Interviewer: The target is an antibiotic biosynthesis monooxygenase from Alphaproteobacteria: MFAEGGAFMIHVIATITLKPGALDAFRDAAMHCIEGTRAEPGCVVYDLNASVTNSNRVVFVEQWKSRDDLEAHFTRPHMKAFREATAGLVESRSVEVIHPERIETL

The starting binder is a nanobody, numbered sequentially along its chain: ELQLVESGGGLVQAGGSLTVSCAASGRISIKRLTGWSRQAPGKERELVAVIASNGDTDYADTVKGRFTISRDNAKNTLYLQMNSLKPEDTAMYYCAAGFDIAGDASYWGQGTQVTVSG

Co-folded model of the target and the binder:
Amino acid sequence: MFAEGGAFMIHVIATITLKPGALDAFRDAAMHCIEGTRAEPGCVVYDLNASVTNSNRVVFVEQWKSRDDLEAHFTRPHMKAFREATAGLVESRSVEVIHPERIETL
Amino acid sequence: ELQLVESGGGLVQAGGSLTVSCAASGRISIKRLTGWSRQAPGKERELVAVIASNGDTDYADTVKGRFTISRDNAKNTLYLQMNSLKPEDTAMYYCAAGFDIAGDASYWGQGTQVTVSG
């Protein structure tokens, strides 16, 4: 856990509402993106989660060492490929970048 | 007021070159992820080029090798150098800032028209 003398790492919650029937195609496209993203030096957590109560809702839960690392992520080939593969599958999305003041582990 | 102002568009012959500029003012910073999109008549807006805070770039396949994005942090100005222009590059070119990681931008300029003839 990094807190002293520098910036806290950041969290990202990307909530995505998929078009009906798009989950399998979205998940398949995401597998290569996840693999590539987890190899980025600034990536701490990158995980795709499906809602158990809404079959068209998926959530990326992410943690990055810095805001700059998140921006570099945008330009990676696996992200470009992912955006292209999923452009027709997404109904809407909400992306939150969270700058924590403190993280308390229970 | 927060603004992105494009300039440098115009008419150019196929095979020619053109540089468009985007001056940011107010609280908008081109030191963060910024880029260029374009929209041809009757088509959807497409992302053309982006530059991240660390200087990494990415380009649409249709322009890669011909277009170069750059910025001058001191002038708060973004550039797109367009070489080997084709009639298919004819479009309104927009500067965009405040990208989220899905590729949507919060701030857009008014656009500058690039028309490639011949």

All structures and binding effects here are model predictions, and experiments could disagree.

The binder's D56, in CDR2, rests against target T75 and forms a salt bridge with R76. Would you expect D56Y to loosen the binder's hold?

Designer: Yes, the predicted hold loosens, and no reliable pose emerges. Trading a small acid for a bulky neutral ring probably sacrifices the pairing with target R76. The starting design remains our template.

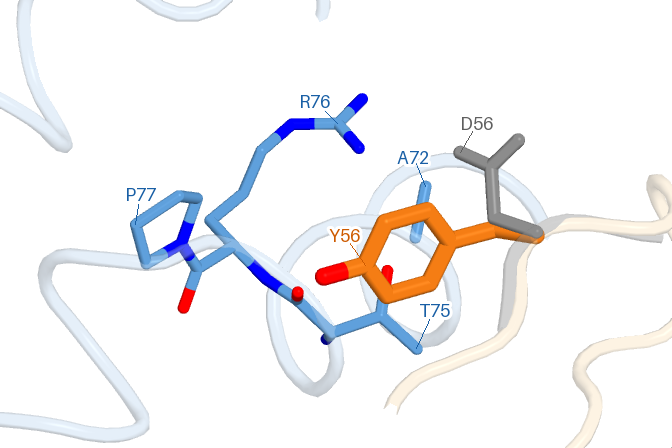
D56Y laid onto the template's pose near target T75 and R76, with the old side chain gray, the new one orange and target residues blue. Throughout, dashed lines are the polar contacts of just the one model drawn; the description keeps to bonds found in a majority of the models.

Interviewer: G103, in CDR3, only grazes target F74. How does G103Q change affinity?

Designer: It probably lowers it, by the prediction. The binder's placement is uncertain, though there may be little room here for a side chain.

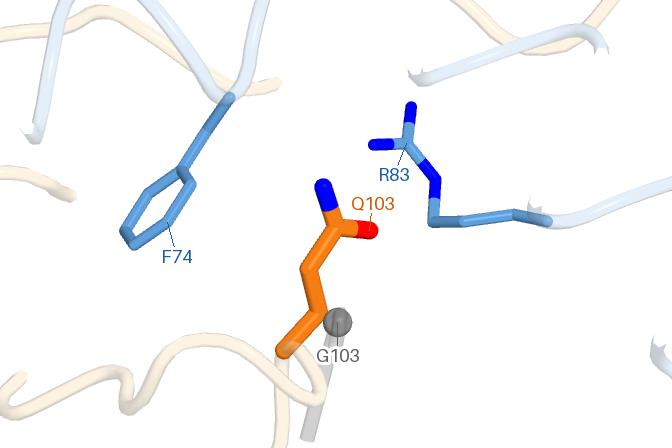
G103Q beside target F74 and R83.

Interviewer: Its neighbor A102 lies against target R93 and makes a backbone hydrogen bond to it. Suppose someone swaps in A102F. Is that an upgrade?

Designer: Yes, a large predicted upgrade, and it joins the template. The ring packs against target I16, F82, V90 and R93, apparently filling a mostly hydrophobic pocket beyond alanine's reach. Binder F99 also gains contact with target F74, and binder D100 a salt bridge with target R93.

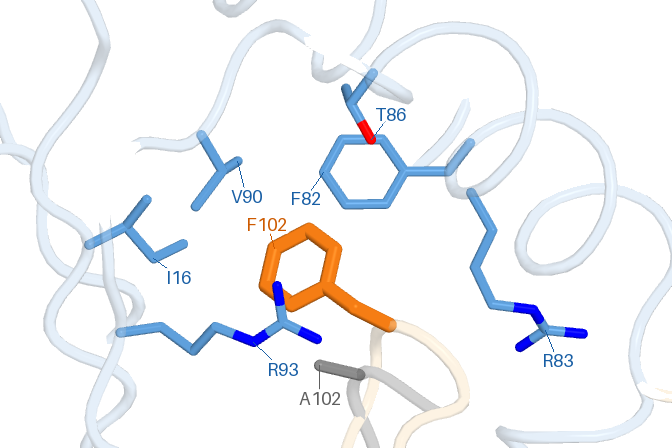
A102F among target I16, F82, V90 and R93.

Interviewer: L33, in CDR1, sits against target E71 and F74, with a backbone hydrogen bond to E71. Does L33A cost us anything?

Designer: Yes, much of the predicted binding is lost, with no dependable pose. Alanine is probably too short to cover target F74 as leucine does.

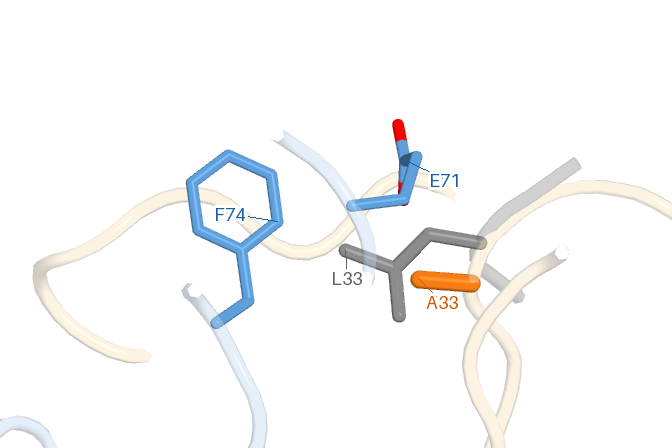
L33A beside target E71 and F74.

Interviewer: Take L33V, V50T, S53A and D100G together. L33 and V50 touch target F74, S53 hydrogen-bonds to target D68 and E71, and D100 pairs with target R93. Would this design outcompete the template?

Designer: No, it is predicted to lose badly, and its pose is unresolved. The edits plausibly weaken hydrophobic packing and polar bonds at once, so none can be singled out.

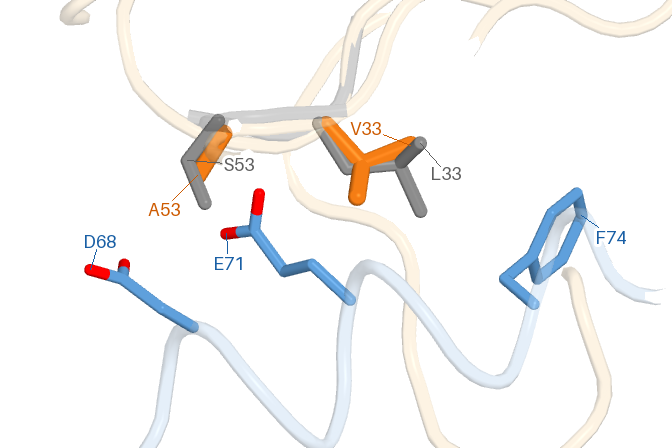
L33V and S53A laid onto the template's pose near target D68, E71 and F74.

Interviewer: Now D56E, F99Y, F102Q and D104Y. D56 and D104 pair with target R76 and R93 respectively, F99 touches target F74, and F102 fills the pocket. Is this design tighter or looser than the template?

Designer: Far looser in the model, with no trustworthy placement. Polar glutamine seems a poor match for the pocket, but the other edits may contribute.

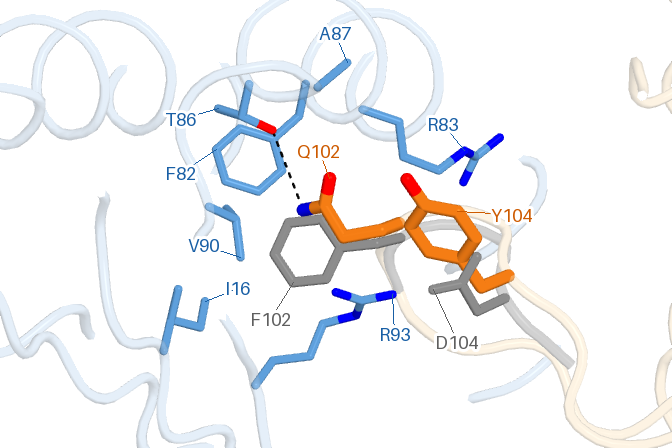
F102Q and D104Y near target I16, F82, V90 and R93.

Interviewer: F102D alone replaces the ring that meets target I16, F82, V90 and R93. Would you expect it to loosen the hold?

Designer: Yes, the predicted hold loosens greatly, and no clear pose remains. An acid might seem suited to target R93, but the results with alanine, phenylalanine and aspartate suggest that nonpolar bulk matters more here.

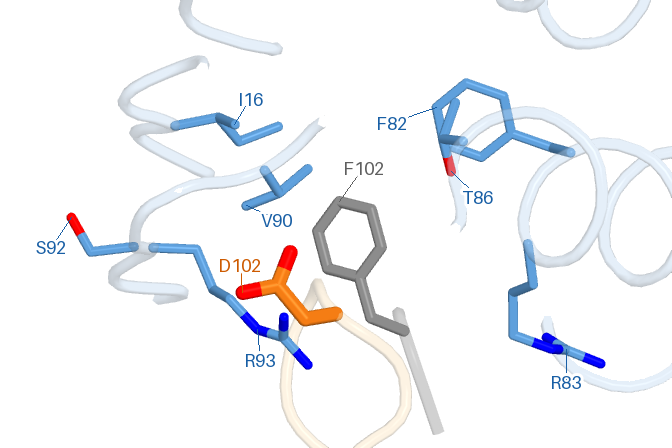
F102D laid onto the template's pose among target I16, F82, V90 and R93.

Interviewer: Back to D56, with its contacts to target T75 and R76. How does D56G change affinity?

Designer: The model suggests it lowers it. Glycine only brushes target T75 and cannot form the salt bridge, which likely explains the drop.

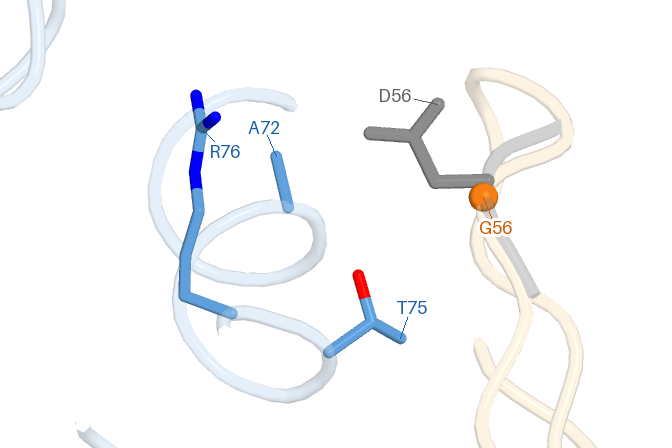
D56G beside target A72, T75 and R76.

Interviewer: Suppose someone swaps in L33R, where leucine meets target E71 and F74. Is that an upgrade?

Designer: No, a steep predicted downgrade, without a credible pose. Arginine could in principle pair with target E71, but like alanine it probably fails to reproduce leucine's fit against target F74.

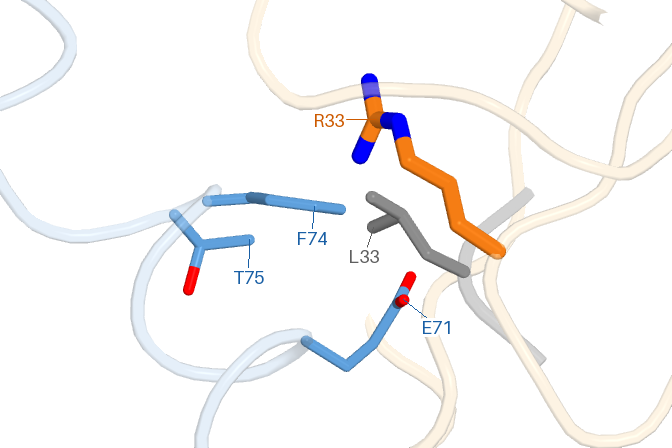
L33R beside target E71, F74 and T75.

Interviewer: N54, in CDR2, just skims target A72. Does N54W cost us anything?

Designer: Yes, predicted binding falls sharply. Tryptophan does pack against target D68, E71 and A72, and binder I101 gains a backbone hydrogen bond to target R83. But binder S53 loses its hydrogen bond to target D68, and binder D56 and D58 lose their respective salt bridges to target R76 and R83. The big ring seems to gain contact by displacing its neighbors.

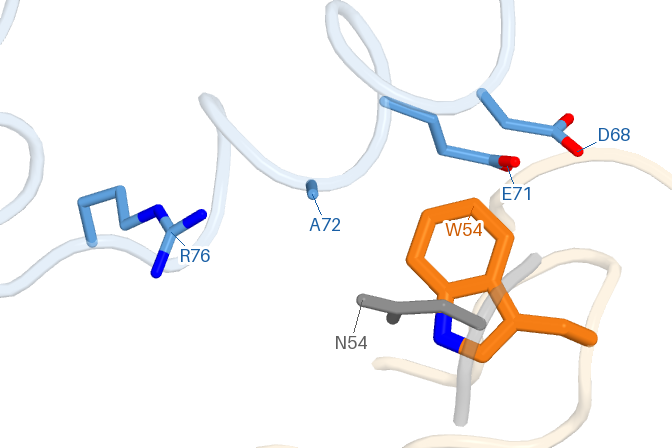
N54W near target D68, E71, A72 and R76.

Interviewer: D56E lengthens the acid that touches target T75 and pairs with R76. Would it outcompete the template?

Designer: No, it would plausibly lose, going by the prediction. Glutamate keeps the salt bridge but gives up the packing on target T75. Binder D58 also loses its bridge to target R83, although binder D61 no longer sits near the like-charged target E84. Side-chain length apparently matters as well as charge.

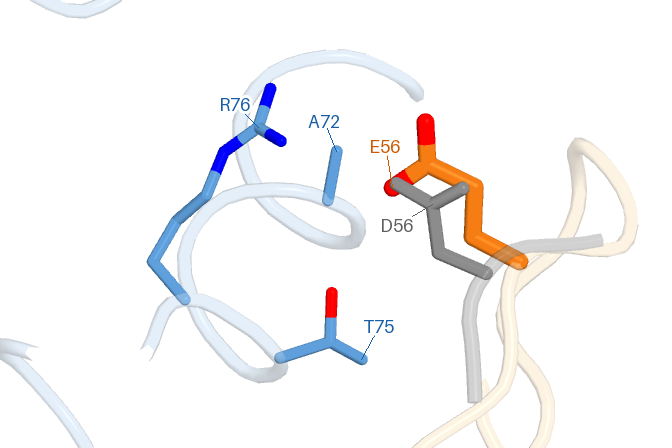
D56E beside target A72, T75 and R76.

Interviewer: Consider A52Y, D56F, D58E and Y59D, all in CDR2. A52 touches target E71, the two aspartates pair with target R76, K80 and R83, and Y59 has a backbone hydrogen bond to target K80. Tighter or looser than the template?

Designer: Much looser, as computed, and the pose is undetermined. Two new rings may crowd the target's helical surface, but the edits cannot be separated.

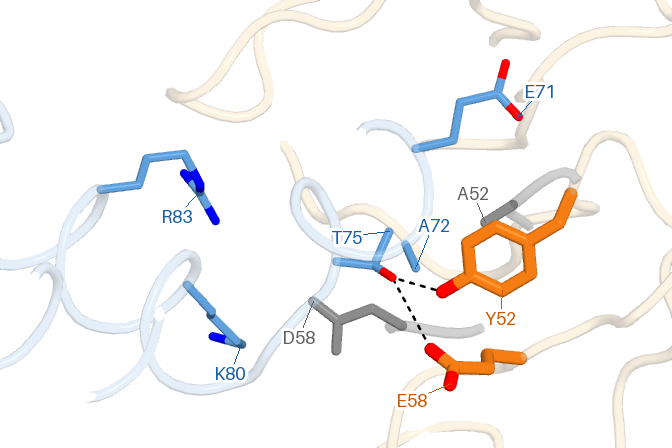
A52Y and D58E near target E71, T75, K80 and R83.

Interviewer: Next come L33V, A52D, F99L and F102H. L33 and F99 touch target F74, A52 touches target E71, and F102 occupies the pocket. Would you expect these to loosen the hold?

Designer: Yes, the modelled hold is far weaker, with no settled pose. Possible causes include poorer hydrophobic packing and an acid placed beside target E71.

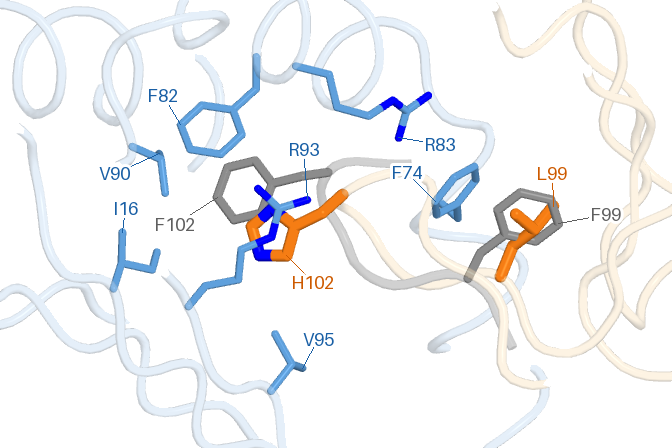
F102H and F99L laid onto the template's pose near target I16, F74, F82 and R93.

Interviewer: How do L33F, D58S, D100N and I101P change affinity? In the template, L33 meets target E71 and F74, D58 pairs with target K80 and R83, D100 pairs with target R93, and I101 touches target M79.

Designer: They probably lower it, and the predicted drop is large. Binder F33 packs against target E71, F74 and T75, while binder N100 and F102 reach target V95. Binder P101 meets target F74 and makes a backbone hydrogen bond to target R83.

However, the salt bridges from binder positions 56, 58 and 100 disappear, as do binder A52's contact with target E71 and binder S53's bond to target D68. Those losses likely outweigh the new packing.

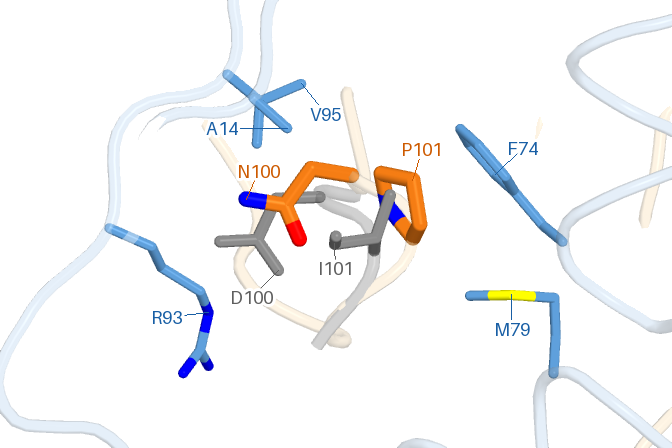
I101P and D100N near target F74, M79, R93 and V95.

Interviewer: Suppose someone swaps in only I101P, replacing the isoleucine against target M79. Is that an upgrade?

Designer: Yes, a predicted upgrade, and the template now carries it alongside A102F. Proline rests against V95 on a target strand, and its rigid ring may steady CDR3 beside the pocket. A losing combination can therefore conceal a helpful edit.

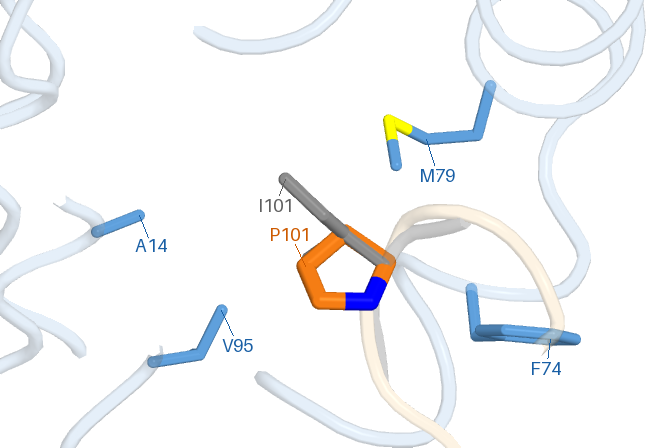
I101P near target A14, F74, M79 and V95.

Interviewer: Take K31S, N54L, D56G and D58S. K31 grazes target E71 and N54 grazes target A72, while the aspartates touch target T75 and pair with R76, K80 and R83. Does this set cost us anything?

Designer: No, it gains predicted binding and becomes the template. Binder L54 packs against target D68 and binder S58 against target T75. Binder G56 only brushes T75, and S31 makes no lasting contact. Both aspartates' salt bridges are gone, along with binder Y59's backbone bond to target K80.

Leucine may add packing without tryptophan's crowding, but the contacts don't fully explain the gain, and no single edit earns the credit. D56G alone hurts an earlier template, so its effect may be offset or depend on its neighbors.

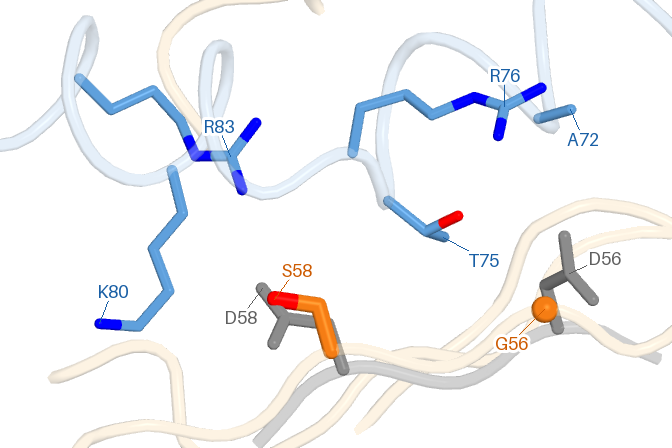
D58S and D56G near target T75, R76, K80 and R83.

Interviewer: Which design comes out best overall?

Designer: That one, with K31S, N54L, D56G, D58S, I101P and A102F. It is predicted to bind far better than the start, with a confidently modelled interface.

Its sequence is: ELQLVESGGGLVQAGGSLTVSCAASGRISISRLTGWSRQAPGKERELVAVIASLGGTSYADTVKGRFTISRDNAKNTLYLQMNSLKPEDTAMYYCAAGFDPFGDASYWGQGTQVTVSG

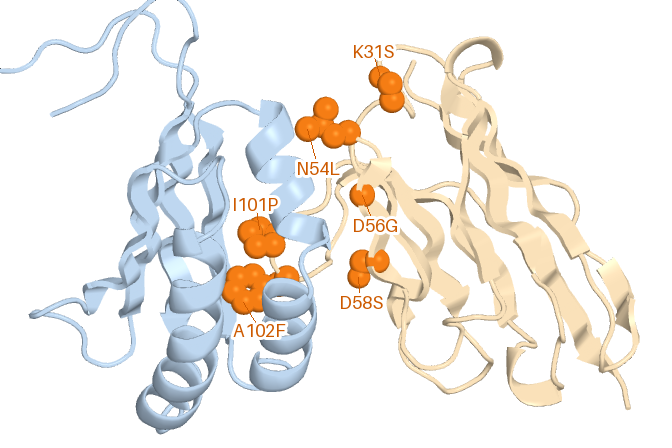
The whole final complex, with the target pale blue, the binder pale orange and side chains that differ from the start as orange spheres.

Interviewer: So what does this target want from a binder?

Designer: The predictions favor hydrophobic anchors: phenylalanine at binder position 102, among target I16, F26, F82, V90 and R93, and leucine at 33 against target F74, which binder L47, V50 and F99 also cover. Proline is favored at 101, beside target V95.

Around those, the best design keeps polar partners. Binder R32 and S53 engage target D68 and E71, binder D100 and D104 pair with target R93, and binder D61 pairs with target K80, though none is tested alone. Aspartate at 56 beats each single replacement tried, yet the acids at 56 and 58 are dispensable in the combination of binder S31, L54, G56 and S58.

The predictions disfavor a small or acidic residue at binder position 102, alanine or arginine at 33, tryptophan at 54, tyrosine at 56 and glutamine in place of G103.